An aspartate on a loop of the target offers its carboxylate to both chains of an antibody Fv at once. The target is a PemK/MazF family toxin from a type II toxin-antitoxin system of Actinomycetes. Structures and binding effects alike are computed, reflecting a prediction model's judgment of the interface rather than any measurement.

Target: MSRGDGRSHAWLPRKKGEPGEPFLPKIGELYLVSTIIYGYDPAADRPAVVITVPSNPAARSPIQIVTRTSKYVPGVAHPADLSLKCDRDGVFSDLKSVEQQLWRPQNVEYIGTLPDPYLSDVLRRFS

Starting antibody: VH: QVQLQESGPGLVKPSETLSLTCTVSGFSVSDYNNHWVRQAPGKGLEWLGVIIPGEDTKYNTPFTSRLTISVDTSKNQFSLKLSSVTAADTAVYYCARQTISYLDHWGQGTLVTVSS VL: EIVLTQSPDFQSVTPKEKVTITCRASQSVYRNLHWYQQKPDQSPKLLIKHATTLLSGIPSRFSGSGSGTDFTLTINSLEAEDAATYYCQQSNQWPYTFGQGTKLEIK

Folding the sequences together gives this model.
Amino acid sequence: MSRGDGRSHAWLPRKKGEPGEPFLPKIGELYLVSTIIYGYDPAADRPAVVITVPSNPAARSPIQIVTRTSKYVPGVAHPADLSLKCDRDGVFSDLKSVEQQLWRPQNVEYIGTLPDPYLSDVLRRFS
Amino acid sequence: QVQLQESGPGLVKPSETLSLTCTVSGFSVSDYNNHWVRQAPGKGLEWLGVIIPGEDTKYNTPFTSRLTISVDTSKNQFSLKLSSVTAADTAVYYCARQTISYLDHWGQGTLVTVSS
Amino acid sequence: EIVLTQSPDFQSVTPKEKVTITCRASQSVYRNLHWYQQKPDQSPKLLIKHATTLLSGIPSRFSGSGSGTDFTLTINSLEAEDAATYYCQQSNQWPYTFGQGTKLEIK
């Protein structure tokens, strides 16, 4: 029986005794993501919003996310008070592709859903 | 149920190699980053290193020449070897599992004493 | 390497009082800072992840705050079972590092 850790989406299949199986998020969901999952080798975590999810898991297409930075760069600005577990205002600015097999509970933590108008703005800018 | 258990000799002679094994259950050792952390008696926690899926490793700087961390997926174990030990290597050794970037599950620890 | 400096090293505390422990990082770790509790003769136990998020099963009297370089662990109303050593740990970069620890004892 799989066990959720506070996430609201239904995609959390786990075999008993084998936690951390891959799952698919939904567009607009926010995750705290380990930077290792997109080929970057620091141990750090970053907030990210999911913008593309493959319709067919068997195709093994990547999940696309836009990661947040506190640097002043072009992107979709958001205030820290959106409960994004952020320490200051920031920007969704960095499009990343993640292999489906790395979208596992040990690498990503659901933190919410990005509200409009920020989600619509991100989708317009990065899709 | 996630569990980690350290095992190995409790006494090691100076200049020899300290060898420990962590046996894990409730998850596959190859699906998580797995760490070794030690604590000298009466002292704080000291991070030693990590083995990452695909068997890449990162070691704390003072240990890069002496430390080897490895994995045996068929036994669901990962191991530590620390060569050329001295009394300064006397410590409780912990294995720990990483989720995202924090160490959420720890073994009970095993004391290794380096003494002639 | 990122050095984490905790304050105080040691504190003797009366039950029901508020306890504040600080952790200062030598450079920004953003929110990649975690707090552990270690009771005597036990392994460390994760209390707070990402500076502020309490782990499931941790009493609500524990809280964390801060980001960047300055972090605080607060025990709002100390209980006898909270006597332990507390460590901060950063995961912003390899190598992972711990603070030197803060030992709390009951008066």
């Amino acid at each position: 029986m799989s066990r959720g850790d506070g996430r609201s989406h239904a995609w959390l299949p786990r075999k008993k005794g084998e936690p951390g199986e891959p799952f698919l998020p939904k567009i607009g969901e926010l995750y705290l993501v380990s930077t290792i999952i997109y080929g970057y080798d620091p141990a750090a975590d970053r907030p990210a919003v999911v913008i593309t999810v493959p319709s067919n898991p068997a195709a093994r297409s990547p999940i696309q996310i836009v990661t947040r930075t506190s640097k002043y760069v072009p992107g979709v600005a958001h205030p820290a008070d959106l409960s994004l577990k952020c320490d200051r205002d920031g920007v969704f600015s960095d499009l990343k592709s993640v292999e489906q097999q790395l979208w596992r509970p040990q690498n990503v933590e659901y933190i919410g859903t990005l509200p409009d108008p920020y989600l619509s703005d991100v989708l317009r800018r990065f899709s | 149920q996630v569990q980690l258990q350290e095992s190995g000799p409790g006494l090691v002679k100076p200049s020899e190699t300290l060898s420990l094994t962590c046996t894990v259950s409730g998850f596959s050792v190859s699906d998580y980053n797995n760490h070794w952390v030690r604590q000298a008696p009466g002292k704080g926690l000291e991070w030693l290193g990590v083995i990452i899926p695909g068997e890449d490793t990162k070691y704390n700087t003072p240990f890069t020449s002496r430390l080897t961390i490895s994995v045996d997926t068929s036994k669901n174990q990962f191991s530590l070897k620390l060569s050329s030990v001295t009394a300064a290597d006397t410590a409780v050794y912990y294995c720990a599992r990483q989720t995202i970037s924090y160490l959420d599950h720890w073994g009970q620890g095993t004391l290794v004493t380096v003494s002639s | 390497e990122i050095v984490l400096t905790q304050s105080p090293d040691f504190q003797s505390v009366t039950p029901k009082e508020k306890v504040t422990i600080t952790c200062r990082a030598s450079q920004s770790v953003y929110r990649n800072l975690h707090w552990y509790q270690q009771k005597p003769d036990q392994s460390p136990k994760l209390l707070i992840k990402h500076a502020t998020t309490l782990l499931s099963g941790i009493p609500s009297r524990f809280s964390g705050s801060g980001s960047g370089t300055d972090f605080t662990l607060t025990i709002n109303s100390l209980e006898a079972e909270d006597a332990a050593t507390y460590y901060c740990q950063q995961s912003n970069q390899w190598p992972y590092t711990f603070g030197q620890g803060t030992k709390l004892e009951i008066k």

Numbering runs sequentially along each chain, following no antibody scheme. Antibody residues are marked heavy or light, and all others belong to the target.

The aspartate, Asp45, initially hydrogen-bonds to heavy Ser101 and light His50. Heavy Ile100 lies along Gln106 through Glu109, while heavy Asp31 pairs with Arg104. Each round alters the parent sequence, meaning the best design so far.

## Round 1: heavy 101

What does heavy S101R do in CDR-H3?

Result: It is predicted to diminish binding sharply and is dropped. The serine hydrogen-bonds to target Asp45, whereas the arginine variant cannot be placed reliably. Although arginine complements an acid in charge, it may be too long for this spot.

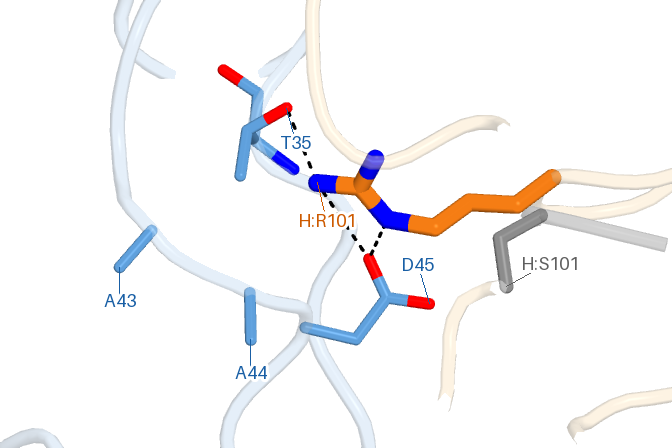
Heavy S101R beside Thr35, Ala43, Ala44 and Asp45, with the old side chain gray, the new orange and target residues blue. The close-ups each come from a single predicted structure, whose polar contacts are dashed; a bond that most other predictions lack is treated as absent in the text.

## Round 2: light 32

How does light N32F fare in CDR-L1?

Result: It scores far below the parent sequence, which stays. The asparagine only grazes target Ala44 and Asp45, and phenylalanine yields no dependable complex. A bulky nonpolar ring plausibly fits badly beside the acid.

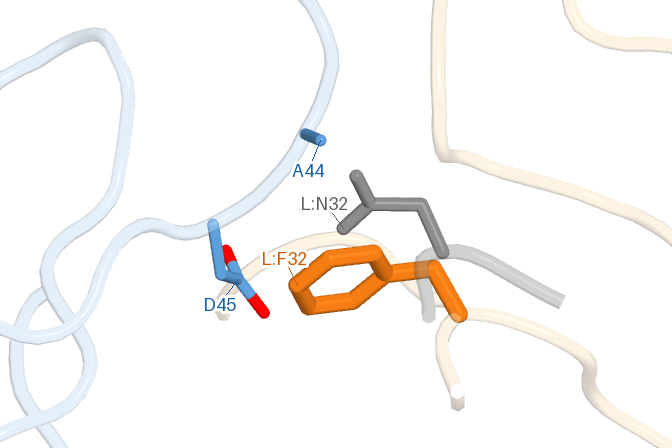
Light N32F near target Ala44 and Asp45.

## Round 3: heavy 99, 100 and 101

What follows from heavy T99V/I100R/S101T in CDR-H3?

Result: The calculation strongly disfavors the set, and it is discarded. In the parent sequence, heavy Thr99 rests on target Gln106, heavy Ile100 bonds to that residue backbone to backbone, and heavy Ser101 holds Asp45. The variant's placement is uncertain, and no single swap can be blamed.

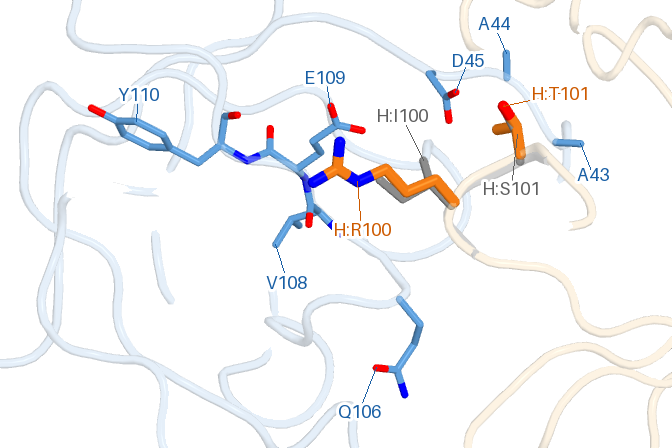
Heavy I100R/S101T laid onto the earlier pose, near target Asp45, Gln106, Val108 and Glu109.

## Round 4: heavy 102

Does the CDR-H3 swap heavy Y102K help or hurt?

Result: It is predicted to be very harmful and is left out. The tyrosine merely brushes target Glu109, and lysine, despite its opposite charge, gives no trustworthy model. So faint a contact does not explain the loss; perhaps the ring supports the loop.

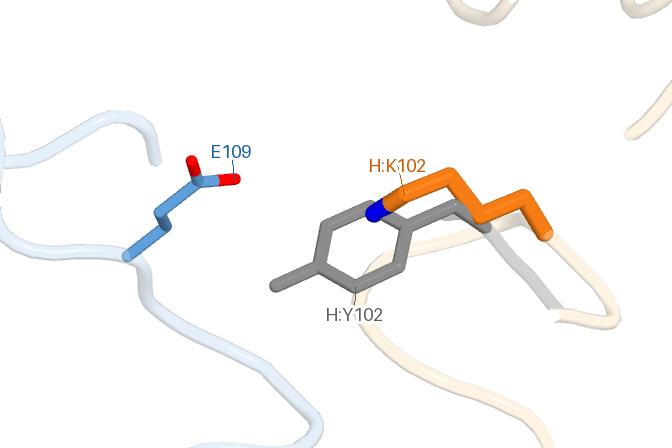
Heavy Y102K beside target Glu109.

## Round 5: heavy 32

What happens with heavy Y32Q in CDR-H1?

Result: It comes out ahead in the prediction and joins the parent sequence. Glutamine leans on target Gln106 just as tyrosine does. The benefit may come through neighboring heavy Asp31, which gains packing against Arg104 and hydrogen bonds to target Gln101 and Asn107.

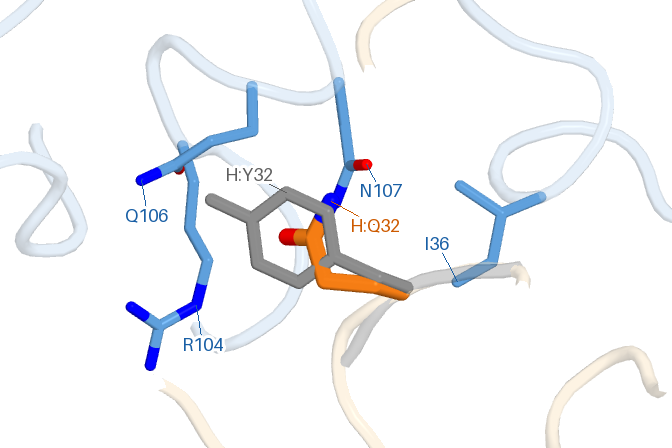
Heavy Y32Q, with the old binder laid onto the new pose, near target Ile36, Arg104, Gln106 and Asn107.

## Round 6: light 31 and 96

How does light R31K/Y96D, spanning CDR-L1 and CDR-L3, compare?

Result: The pair falls far behind in the prediction and is dropped. Light Arg31 packs against and hydrogen-bonds to target Lys85 and Asp87, while light Tyr96 covers Ala43. The variant finds no reliable binding position, and losing either the guanidinium or the ring could be responsible.

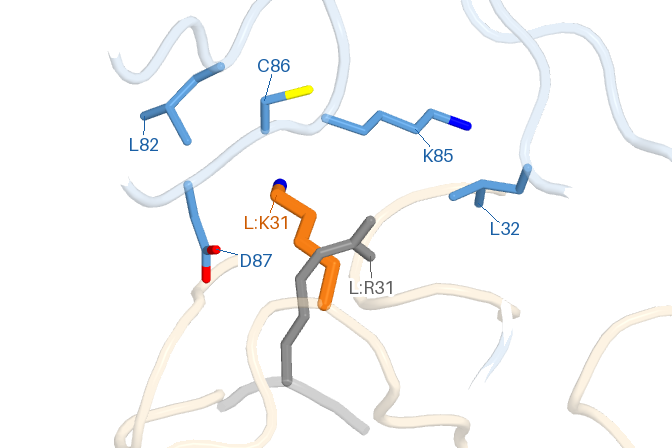
Light R31K near target Lys85, Cys86 and Asp87.

## Round 7: light 30

What is the effect of light Y30D in CDR-L1?

Result: It is predicted to be harmless but no improvement, so the parent sequence stays. Tyrosine lies against target Asp87 and Arg88, while aspartate hardly reaches Arg88. Charge attraction may offset the lost packing.

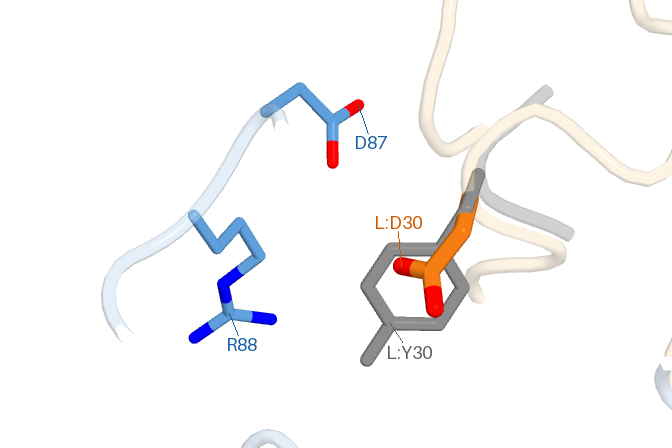
Light Y30D beside target Asp87 and Arg88.

## Round 8: light 92

Where does light N92D, in CDR-L3, land?

Result: It scores above the parent sequence and is kept. Asparagine skims target Pro42, Ala43, Ala44 and Arg88; aspartate makes a main-chain hydrogen bond with the Ala44 backbone. Heavy Gln98 also gains a bond to Ser34. Since neither uses the new carboxylate, better seating of the loops is a possible explanation.

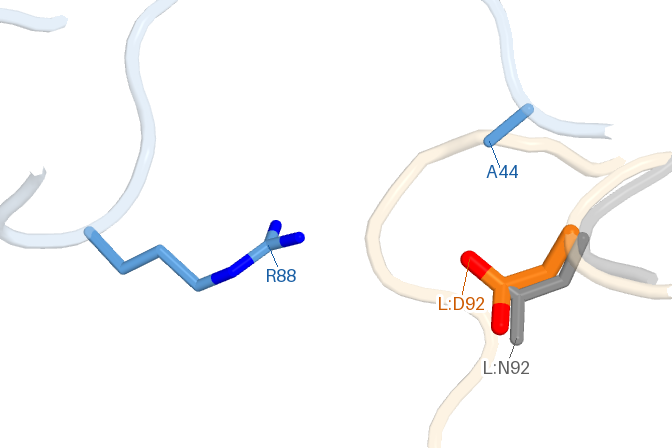
Light N92D near target Ala44 and Arg88.

## Round 9: heavy 53

What does heavy P53F do in CDR-H2?

Result: The swap is heavily disfavored by the calculation and is not kept. Proline touches target Ile36, and phenylalanine reaches Leu102 as well. However, heavy Gln98 and the heavy Ile100 backbone lose their hydrogen bonds to Ser34, which may outweigh the added nonpolar contact.

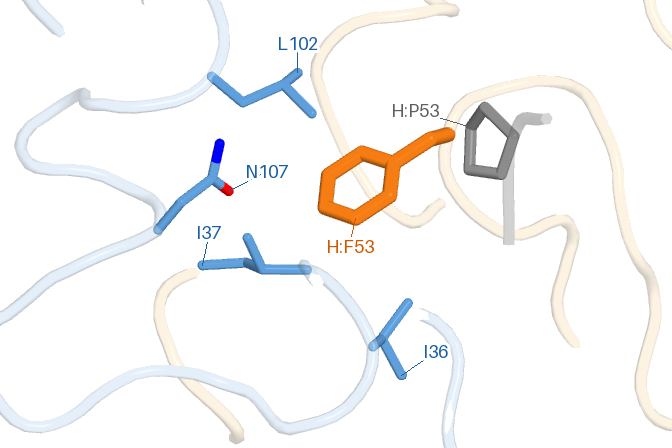
Heavy P53F among target Ile36, Ile37, Leu102 and Asn107.

## Round 10: heavy 53, 98 and 100

How does heavy P53F/Q98R/I100L, across CDR-H2 and CDR-H3, perform?

Result: It is predicted to boost binding, and all three swaps carry forward. The antibody shifts on the target. Heavy Phe53 stays on Ile36, now joined by heavy Ile52, while heavy Arg98 gives up glutamine's bond to Ser34 and makes only glancing contact. Heavy Leu100 keeps the backbone bond to Gln106 and trades the one to Ser34 for packing against Val33 and Ser34.

Target Asp45 gains hydrogen bonds with the heavy Ser101 backbone and light Asn32, although heavy Asp31 loses its salt bridge to Arg104. Since phenylalanine alone fares poorly, the swaps appear to depend on one another, perhaps through the new seating.

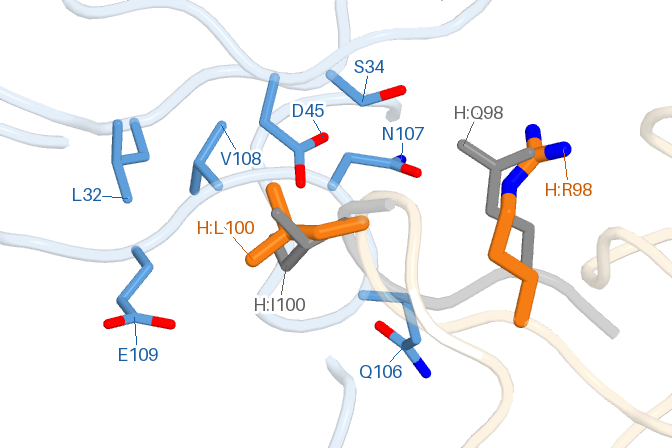
Heavy Q98R/I100L near target Ser34, Asp45 and Gln106 through Glu109.

## Round 11: heavy 31, 101 and 102

What comes of heavy D31N/S101N/Y102F in CDR-H1 and CDR-H3?

Result: It scores far below the parent sequence and is discarded. Heavy Asp31 and heavy Tyr102 scarcely meet the target beforehand, but heavy Ser101 grips Asp45 through backbone and hydroxyl. The variant gives no credible complex. Replacing the serine is a reasonable suspect, given round 1, though it is not isolated here.

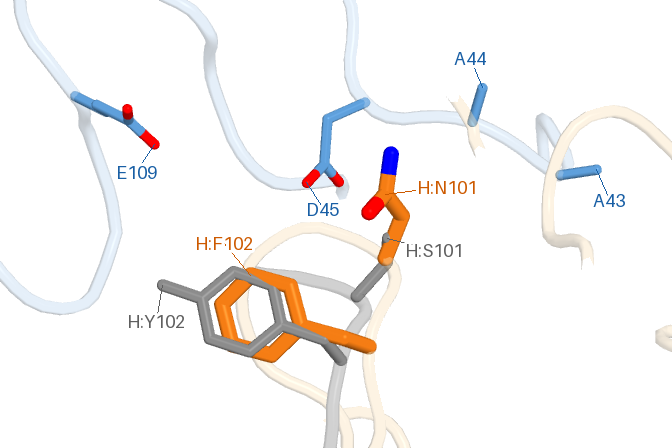
Heavy S101N/Y102F near target Ala43, Ala44, Asp45 and Glu109.

## Round 12: heavy 53

Does heavy F53S in CDR-H2 help or hurt?

Result: It comes out behind in the prediction, so phenylalanine stays. The ring presses on target Ile36, which small, polar serine hardly reaches. Light Ser91 and light Tyr96 gain contacts with Ala44 and Ala43, apparently too little to repay the lost hydrophobic packing.

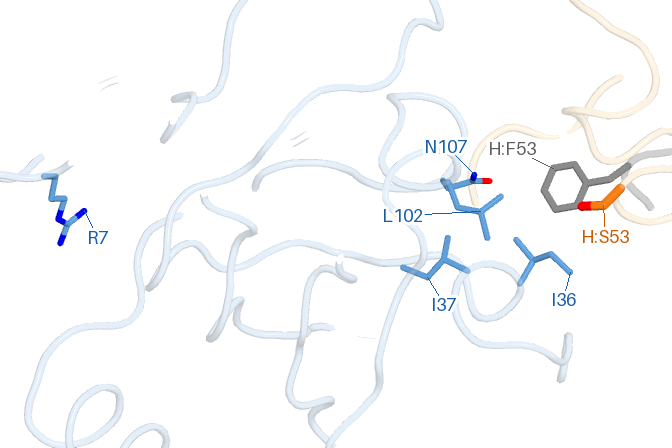
Heavy F53S near target Ile36, Ile37, Leu102 and Asn107.

## Round 13: light 93

How does light Q93M fare in CDR-L3?

Result: It scores about level with the parent sequence and is not adopted. Glutamine sits against target Pro42, whereas methionine finds no lasting partner. New packing of heavy Gln32 on Gln106 and light Asn32 on Ala44 may compensate.

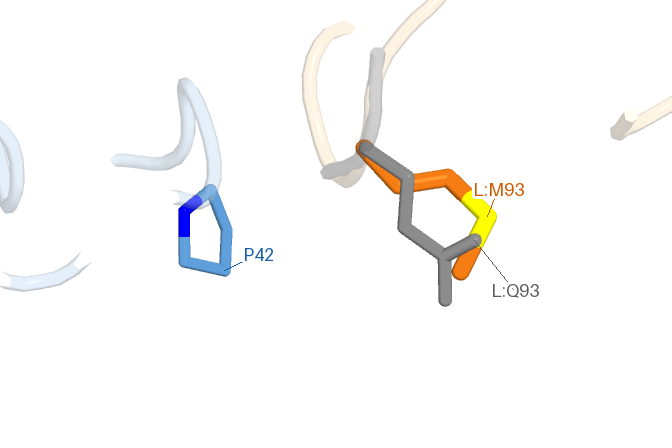
Light Q93M beside target Pro42.

## Round 14: heavy 100

What happens with heavy L100S in CDR-H3?

Result: Predicted binding is greatly diminished, and leucine is retained. Leucine fills the space lined by target Val33, Ser34, Asp45 and Asn107 through Glu109. Serine hydrogen-bonds to Asp45, but the packing and the backbone bond to Gln106 disappear as the antibody moves. A polar bond seems a poor substitute for filling this space.

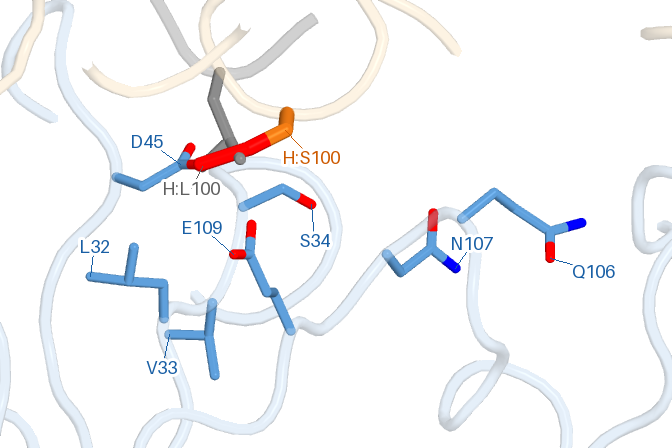
Heavy L100S among target Val33, Ser34, Asp45, Gln106, Asn107 and Glu109.

## Round 15: heavy 32 and light 30

What does heavy Q32Y/light Y30D do in CDR-H1 and CDR-L1?

Result: The calculation favors the pair, and both are kept. Heavy Tyr32 rests on target Gln106, where glutamine no longer holds steady. Light Asp30 replaces tyrosine's faint touch on Ser70 with a salt bridge to Arg88. Heavy Asp31 regains Arg104 and heavy Phe53 reaches Ile37, while heavy Leu100 leaves Val33 and light Ser67 loses a bond to Asp87.

Neither swap is isolated in this background. The contrast with rounds 5 and 7 suggests that a residue's value changes as the interface around it changes.

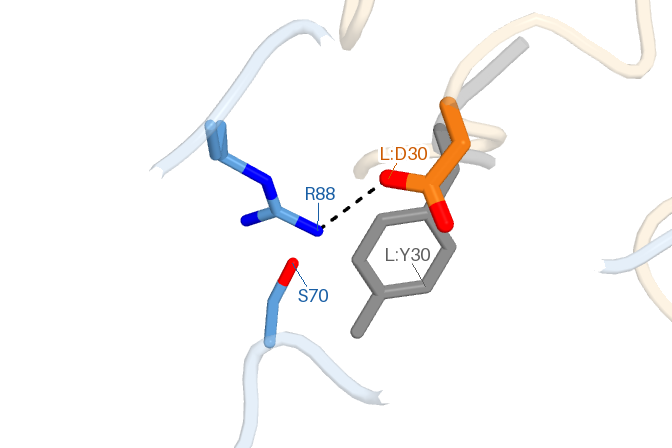
Light Y30D near target Ser70 and Arg88.

## Round 16: heavy 31, light 31 and 32

How does heavy D31K with light R31W/N32H, in those same loops, compare?

Result: The combination is predicted to be harmful and is dropped. Heavy Asp31 forms salt bridges with target Arg14 and Arg104, whereas lysine puts a like charge beside Arg104. Light Trp31 trades arginine's salt bridge to Asp87 for packing against Leu32 and Pro47. Light His32 preserves the bond to the Asp45 backbone and adds packing. Lost charge pairing is the likely cost, though the swaps cannot be separated.

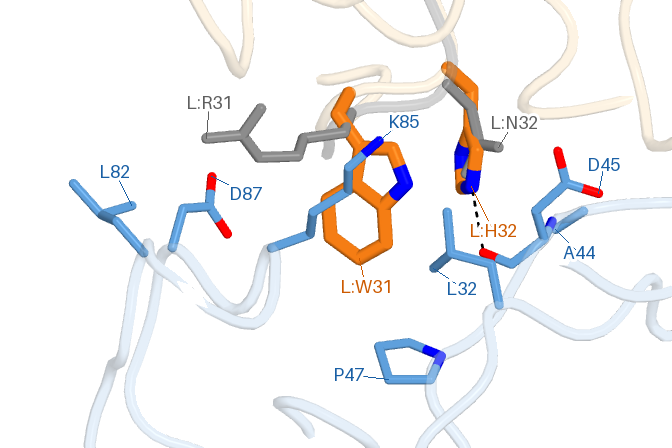
Light R31W/N32H near target Leu32, Asp45, Pro47, Lys85 and Asp87.

## Round 17: heavy 98

What is the effect of heavy R98Y in CDR-H3?

Result: It lands far behind in the prediction, and arginine stays. Arginine only skirts target Ile36 and Ala43, tyrosine makes no stable contact, and light Ser67 slips off Asp87. These small changes do not explain so large a drop.

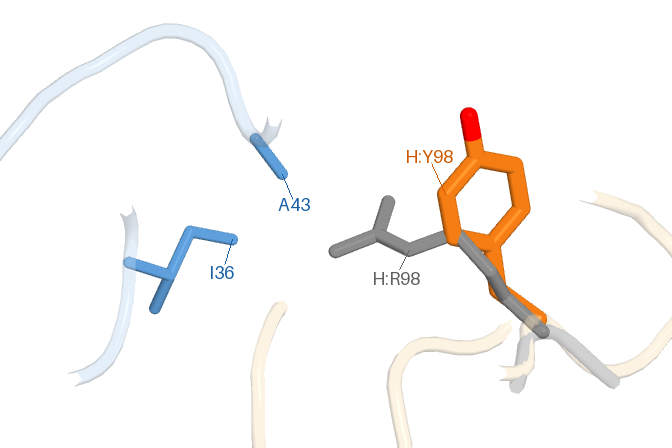
Heavy R98Y near target Ile36 and Ala43.

## What the target wants

The best design comes from round 15. It carries heavy P53F/Q98R/I100L and light Y30D/N92D, scores far above the start and has a confidently predicted interface.

Final antibody: VH: QVQLQESGPGLVKPSETLSLTCTVSGFSVSDYNNHWVRQAPGKGLEWLGVIIFGEDTKYNTPFTSRLTISVDTSKNQFSLKLSSVTAADTAVYYCARRTLSYLDHWGQGTLVTVSS VL: EIVLTQSPDFQSVTPKEKVTITCRASQSVDRNLHWYQQKPDQSPKLLIKHATTLLSGIPSRFSGSGSGTDFTLTINSLEAEDAATYYCQQSDQWPYTFGQGTKLEIK

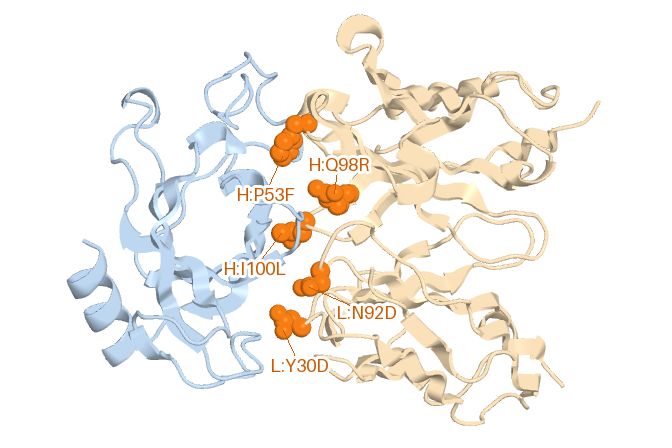
The whole final complex, with the target pale blue, the binder pale orange and side chains that differ from the start as orange spheres.

At the center, the predictions favor an aliphatic side chain such as leucine at heavy 100, with its backbone bonded to target Gln106. They favor compact polar partners for Asp45, namely heavy Ser101 and light Asn32. Phenylalanine at heavy 53 covers Ile36 and Ile37, but is favored only alongside heavy Arg98 and heavy Leu100, and that arginine matters despite little direct contact.

Around the edge, the favored design lays heavy Tyr32 on Gln106 and matches charges. Heavy Asp31 meets Arg14 and Arg104, light Asp30 meets Arg88, and light Asp92 meets Arg46. Light Arg31, light Lys49 and heavy Lys58 answer target Asp87, Glu109 and Asp41, although the lysines are never varied.

The predictions argue against enlarging heavy 101, placing phenylalanine at light 32, shrinking heavy 53 or heavy 100 to serine, and probably facing Arg104 with a positive charge. They also reject heavy R98Y and heavy Y102K, so sparse target contact does not make a CDR-H3 position free to change.